Engineer: The surface this binder covers is mostly beta strands and neighboring loops, rich in aromatic side chains. It belongs to a Cyanovirin-N domain-containing protein from Fusarium, possibly one domain of it.

Target: MRPLSLLMALLPLSGAVKFELIKGTCDTGFHPEVPGSWSYGLIKRVGDDGCSGCNLQMERSDGVWYGRSPCNPCDGGIIYEFVPNGSGRNIYRAGNRNQIIGHCEGRNGPNSVCNGWNYSCSGAIHYICSVDEC

Starting design, a 66-residue helical minibinder: DIFNALFLMTDKELDELYEEVLKLEKDEKHKKKLREYYRLYKEEGNANESQAFIYVIKKIIEKNLQ

The predicted pose of the binder on its target:
Amino acid sequence: MRPLSLLMALLPLSGAVKFELIKGTCDTGFHPEVPGSWSYGLIKRVGDDGCSGCNLQMERSDGVWYGRSPCNPCDGGIIYEFVPNGSGRNIYRAGNRNQIIGHCEGRNGPNSVCNGWNYSCSGAIHYICSVDEC
Amino acid sequence: DIFNALFLMTDKELDELYEEVLKLEKDEKHKKKLREYYRLYKEEGNANESQAFIYVIKKIIEKNLQ
Repeated sequence: MRPLSLLMALLPLSGAVKFELIKGTCDTGFHPEVPGSWSYGLIKRVGDDGCSGCNLQMERSDGVWYGRSPCNPCDGGIIYEFVPNGSGRNIYRAGNRNQIIGHCEGRNGPNSVCNGWNYSCSGAIHYICSVDEC
Repeated sequence: DIFNALFLMTDKELDELYEEVLKLEKDEKHKKKLREYYRLYKEEGNANESQAFIYVIKKIIEKNLQ
């Protein structure tokens, strides 16, 4: 094994995956038969397009947020729990509070706008997270 | 809130829900909208398309339960 190959093998093992938790609102402002808005929650990898990512469930009485991992297709990924802890959140696998697998810190990020065929979403980064498992 | 709970449904569960809601809705204009949102959700696969589709489903269910 060459020394350079050994060094390259070490680089991926040290990297935590970084996510952005985006919170905002979507509305169907030009749909007169179905007017309204909803709370918009998104979890995406840092560096990915601001309108790509997986659903983030935020409207719970216990304050815990749930999101699908954006590392794989959302349907097949880990569901994370984001549990409030101070000004940030601890990250767990859903249903497994035995091990913290990451942490989020509060951040005020830039606003992003995502337009669809018949709706518009506007949100901003509220947390930056690092997680050991993707 | 049923709307927020739908955010974590799998694609298979959403496909099944789509078929049931499509049967429930009798207004052809609203059916057309539902089909369009479903098509975009399946083609694009982004969270915002998914949430828009789920929102339309919520509104149809609410209308037909009142």

How do they meet?

Analyst: Every structure and binding outcome here is computed, and none is measured. Binder helix 4 lies against target W38, Y40, N55 and Y119. Helix 1 follows the target strand from N55 to Q57, and helix 3 reaches the target loops bearing E33 and W117. Each mutant is built on and compared with the reference, the best design so far.

Engineer: What happens to affinity with N46L/A47L/E49L?

Analyst: Predicted affinity falls. In the reference, binder N46 grazes target C51 and S52, A47 rests on target C54, and E49 hydrogen-bonds to target Y119. The mutant has no reliable pose, so lost polar bonding is only a possible cause.

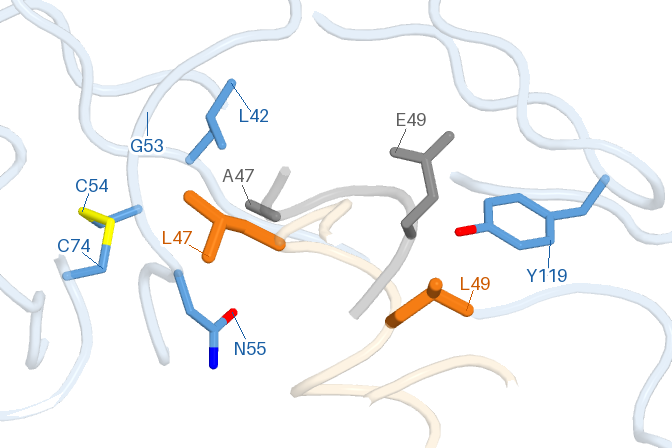
A47L/E49L is shown with old side chains in gray, new ones in orange, and target residues, including C54 and Y119, in blue. These views use one predicted model apiece and draw its polar contacts as dashes; only those that persist from model to model count as bonds in the text.

Engineer: Does N48W/Y55N/K59L help or harm binding?

Analyst: It harms predicted binding. Binder N48 normally sits against target Y40 and Y119, Y55 covers target G36 and W38, and K59 meets target V34. Tryptophan may crowd its site and asparagine may cover too little, but the new placement is uncertain.

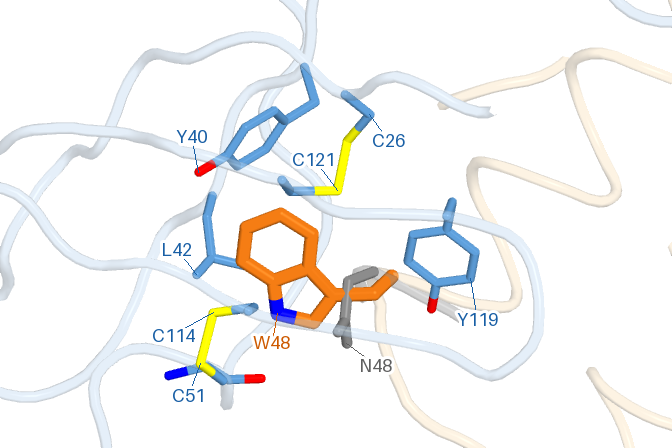
N48W is shown near target Y40, Y119 and C121.

Engineer: Would F7A/L8G make a stronger or weaker binder?

Analyst: Weaker, by prediction. Binder F7 lies along target N55, L56 and Q57, while L8 touches target Y66. Trimming both probably removes useful nonpolar surface, though no dependable pose confirms it.

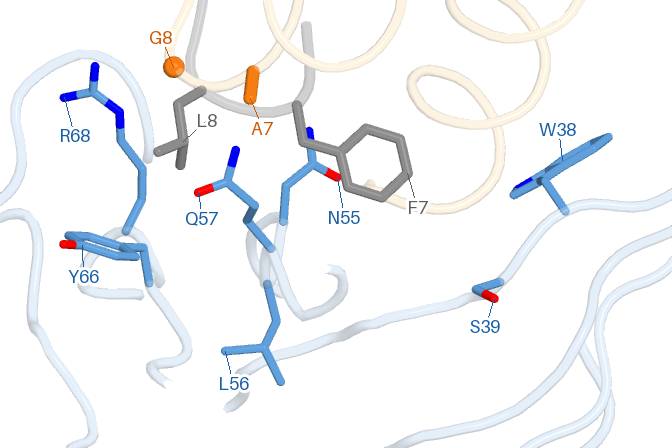
F7A/L8G is laid onto the earlier design's pose, beside target N55, Q57 and Y66.

Engineer: In what direction, if any, does F7H/A52L/Y55A move binding?

Analyst: Downward, as modelled. Besides altering binder F7, it enlarges A52, tucked against target W38 and Y119, and removes the binder's Y55 ring from that same tryptophan. The new contacts are unresolved, and no single change can be blamed.

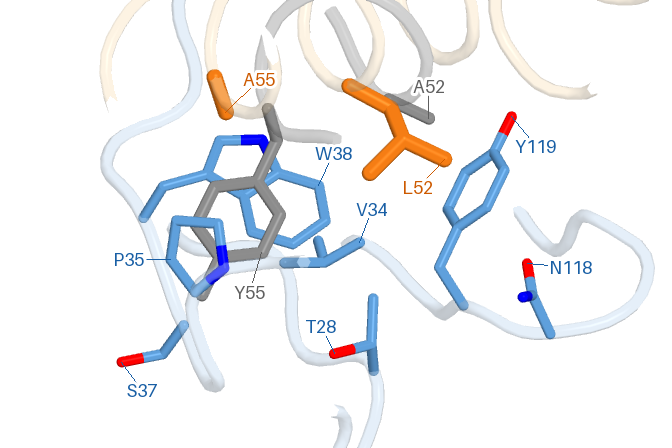
A52L/Y55A is shown with target P35, W38 and Y119.

Engineer: How does affinity respond to L40M/Q51R/K59E?

Analyst: It is expected to fall. Binder Q51 hydrogen-bonds to target W38, N55 and the G41 backbone, a network arginine may not fit. But binder L40 and K59 also touch the target, at W117 and V34, and the mutant cannot be placed reliably.

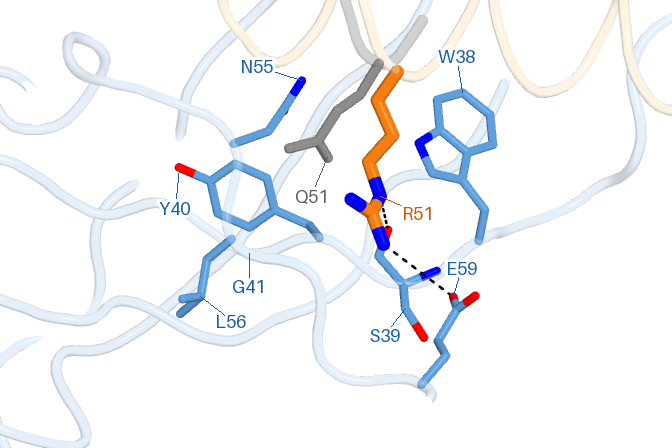
Q51R is shown among target W38, Y40, G41 and N55.

Engineer: Tell me plainly whether N4E/Y37F/N46Y helps or harms.

Analyst: It harms computed binding, so the start remains the reference. Binder N4 bonds with target Q57 and the E59 backbone, Y37 leans on target W117 and Y119, and N46 makes only glancing contact. Glutamate might repel target E59, but without a trustworthy pose that is conjecture.

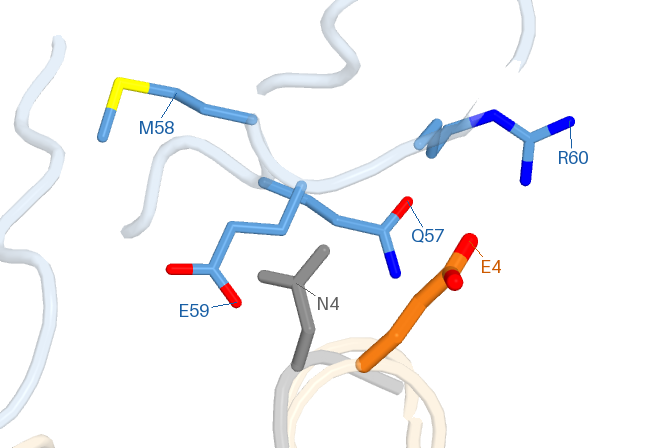
N4E is laid onto the earlier design's pose, near target Q57 and E59.

Engineer: Would you call N48G/E49Q stronger or weaker?

Analyst: Far stronger in the prediction, and it becomes the reference. Binder N48 presses on target Y40 and Y119, whereas glycine only skims W38, Y119 and C121. Binder Q49 rests against target Y119 and bonds to N118, while binder N46 now supplies a hydrogen bond to that tyrosine in place of E49. Less bulk and charge may let this target loop settle, though the two changes aren't separated.

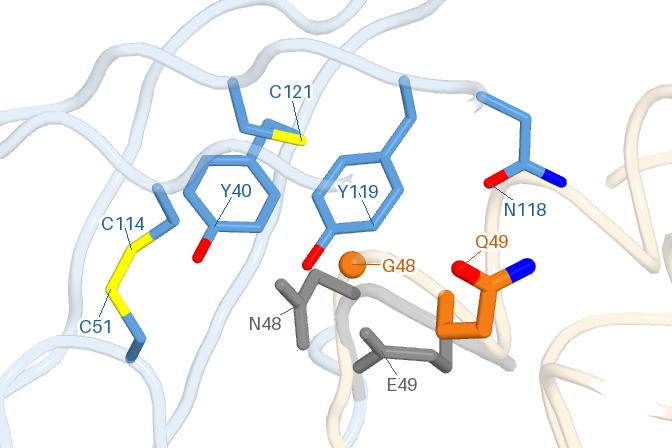
N48G/E49Q is shown with target Y40, N118 and Y119.

Engineer: Which way, if any, does L40F/A52V move binding?

Analyst: Downward, by prediction. Binder residue 40 goes from brushing target N118 to lying on W117, and V52 keeps alanine's partners, target W38 and Y119. Those contacts don't explain the drop, although valine may be too bulky there.

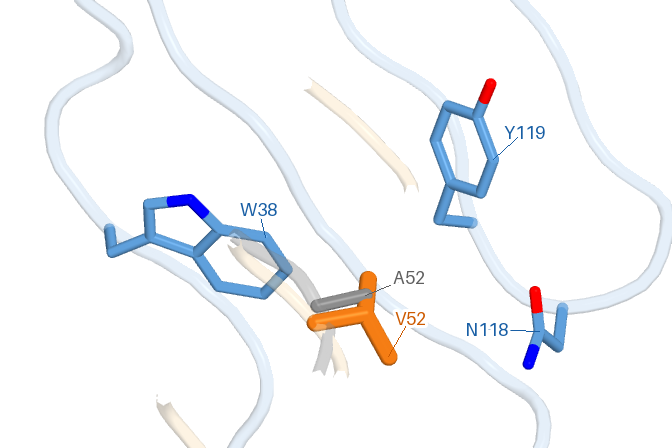
A52V is shown beside target W38, N118 and Y119.

Engineer: What happens to affinity with Q51F alone?

Analyst: Predicted affinity falls sharply, and no convincing pose remains. Phenylalanine cannot reproduce the glutamine's hydrogen bonds to target W38, N55 and G41. This isolated change suggests the site needs a polar amide despite its aromatic surroundings.

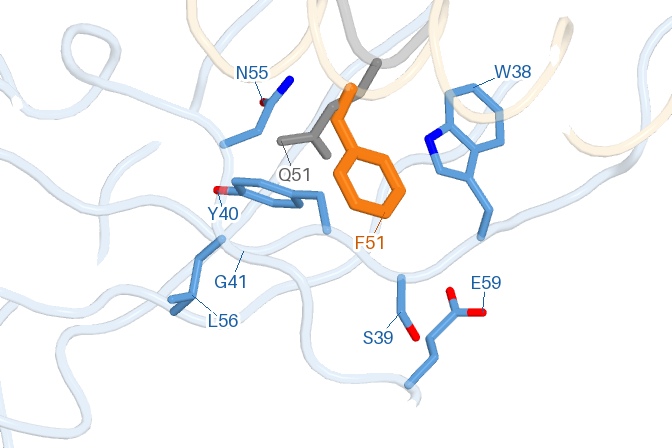
Q51F is shown among target W38, Y40, G41 and N55.

Engineer: Does D11H help or harm?

Analyst: It helps modelled binding and is carried forward. Binder D11, in helix 2, puts a negative charge beside target D75. Histidine keeps the backbone hydrogen bond and packing there and adds another hydrogen bond. That bond or the relief of repulsion may account for the gain.

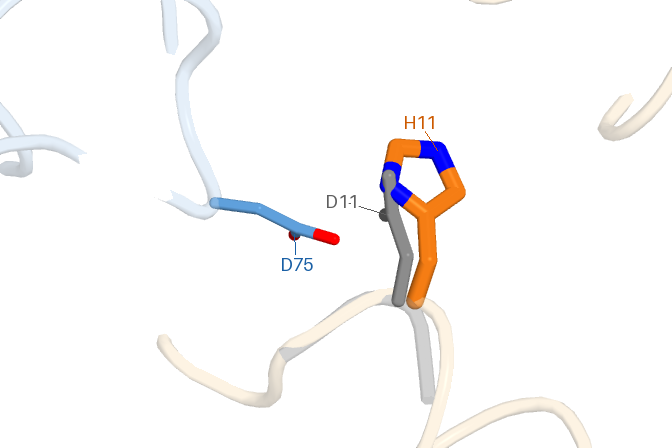
D11H is shown next to target D75.

Engineer: Is L8F/K33A a stronger or weaker binder?

Analyst: Weaker, as computed. Binder F8 keeps leucine's contacts and spreads onto target G67 and R68, but A33 gives up lysine's bond to target H31 and touches V34. Binder N4 and S50 also lose hydrogen bonds to target Q57 and N55, respectively, which may outweigh the added packing.

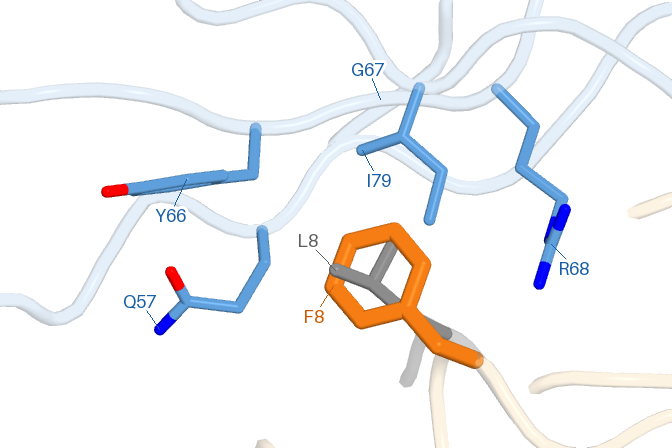
L8F is shown with target Q57, Y66, G67 and R68.

Engineer: In what direction does F7M/K33I/N46T take binding?

Analyst: Upward in the prediction, making this the reference. Binder M7 retains target N55 and Q57 but leaves L56. Binder I33 trades the bond to target H31 for packing across H31 and E33, and binder H30 gains a bond to that glutamate. Binder T46 preserves the bond to target Y119. The credit belongs to the set.

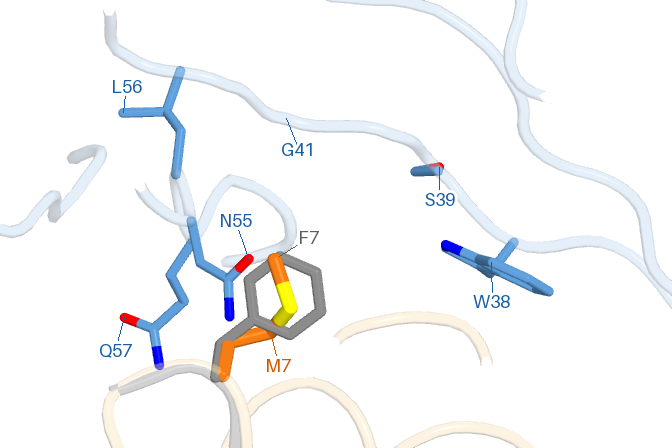
F7M is shown along target N55, L56 and Q57.

Engineer: What does H11K/I33T do to affinity?

Analyst: Predicted affinity holds about steady, and the reference stays. Binder K11 keeps only the backbone bond to target D75, while T33 shifts from target H31 and E33 to V34. Binder V56 also reaches that valine, perhaps offsetting the losses.

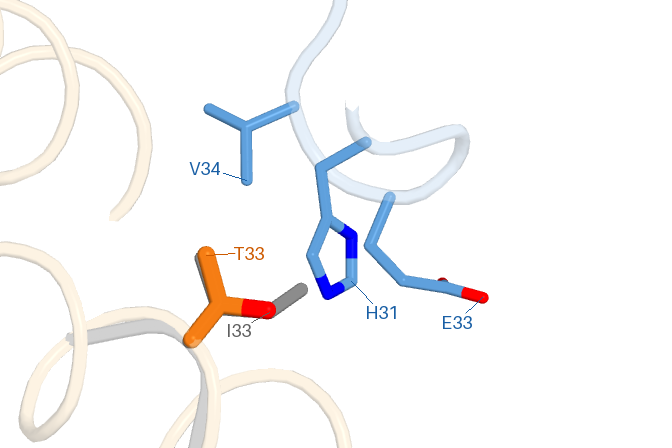
I33T is shown near target H31, E33 and V34.

Engineer: Does M7V/H11D/H30M help or harm?

Analyst: Neither, really, as modelled, so it isn't kept. Binder V7 holds methionine's contacts, D11 again puts like charge by target D75, and M30 touches target E33 without bonding. Binder V56 gains target V34, and binder N4 moves a bond from the backbone of target E59 to M58. Any cost of aspartate may be masked in this company.

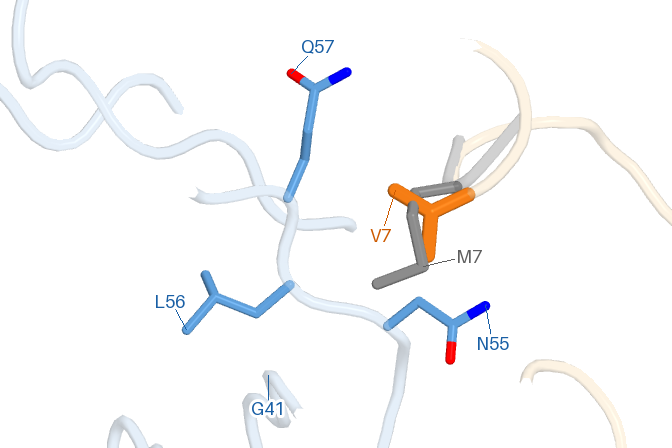
M7V is shown beside target N55, L56 and Q57.

Engineer: Would Y55F be stronger or weaker?

Analyst: Neither; predicted binding is comparable, and the reference stands. The ring still covers target T28, G36 and W38, the bond to the target's P35 backbone goes, and binder V56 picks up target V34. The ring seems to matter more than its hydroxyl.

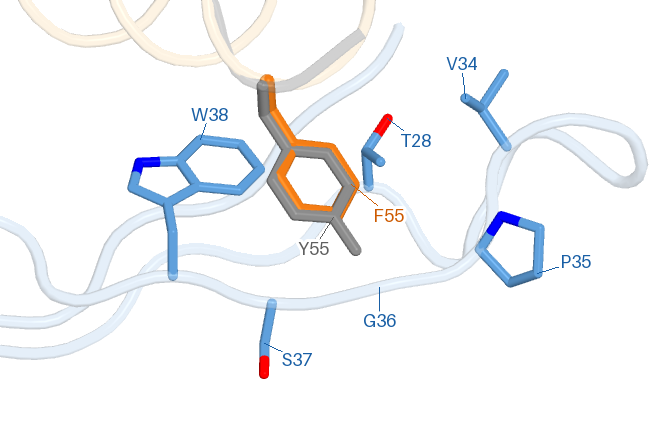
Y55F is shown with target T28, P35, G36 and W38.

Engineer: Which way, if any, does F3L/H11R/A52Y move binding?

Analyst: Steeply downward, by prediction. Binder residue 3 leaves target W38 for E59, and R11 retains only the backbone bond to target D75. Binder Y52 still meets target W38 but swaps Y119 for T28 and V34. Binder N4 loses its original hydrogen bonds, and L8 slips off target Q57. The large tyrosine may displace the binder, though its effect isn't isolated.

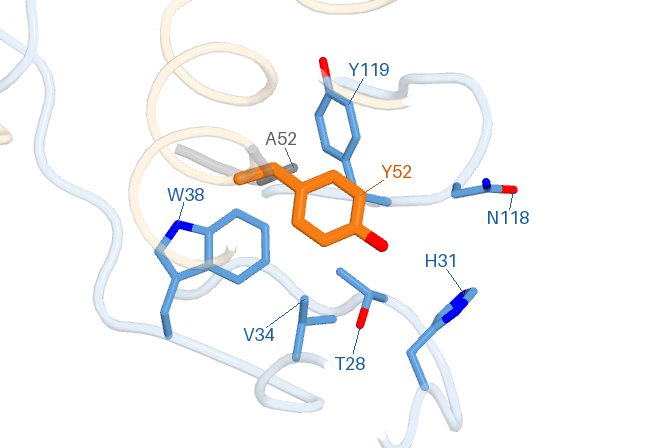
A52Y is shown among target T28, V34, W38 and Y119.

Engineer: Which design comes out best overall?

Analyst: The one carrying F7M/D11H/K33I/N46T/N48G/E49Q. Its predicted binding is far better than the start's, and its interface is modelled with confidence.

Final design: DIFNALMLMTHKELDELYEEVLKLEKDEKHKKILREYYRLYKEEGTAGQSQAFIYVIKKIIEKNLQ

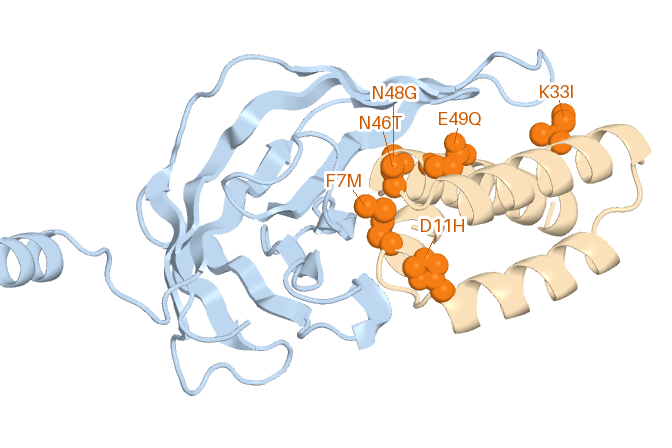
The whole final complex is shown with the target pale blue, the binder pale orange, and side chains that differ from the start as orange spheres.

Engineer: So what does this target want from a binder?

Analyst: The predictions favor glutamine at binder position 51, bonding to target W38, G41 and N55. Around that tryptophan, they favor binder F3, a small A52 and an aromatic ring at 55. Near target N118 and Y119, they favor binder G48 with Q49, plus a modest polar residue at 46. Along the target's N55 to Q57 strand, binder N4, a nonpolar residue at 7 and L8 fit well, and binder H11 suits target D75.

They disfavor replacing the binder's Q51, enlarging its A52, or stripping the side chains from 7 and 8 together. Only the first of those warnings rests on an isolated change, so it is the firmest.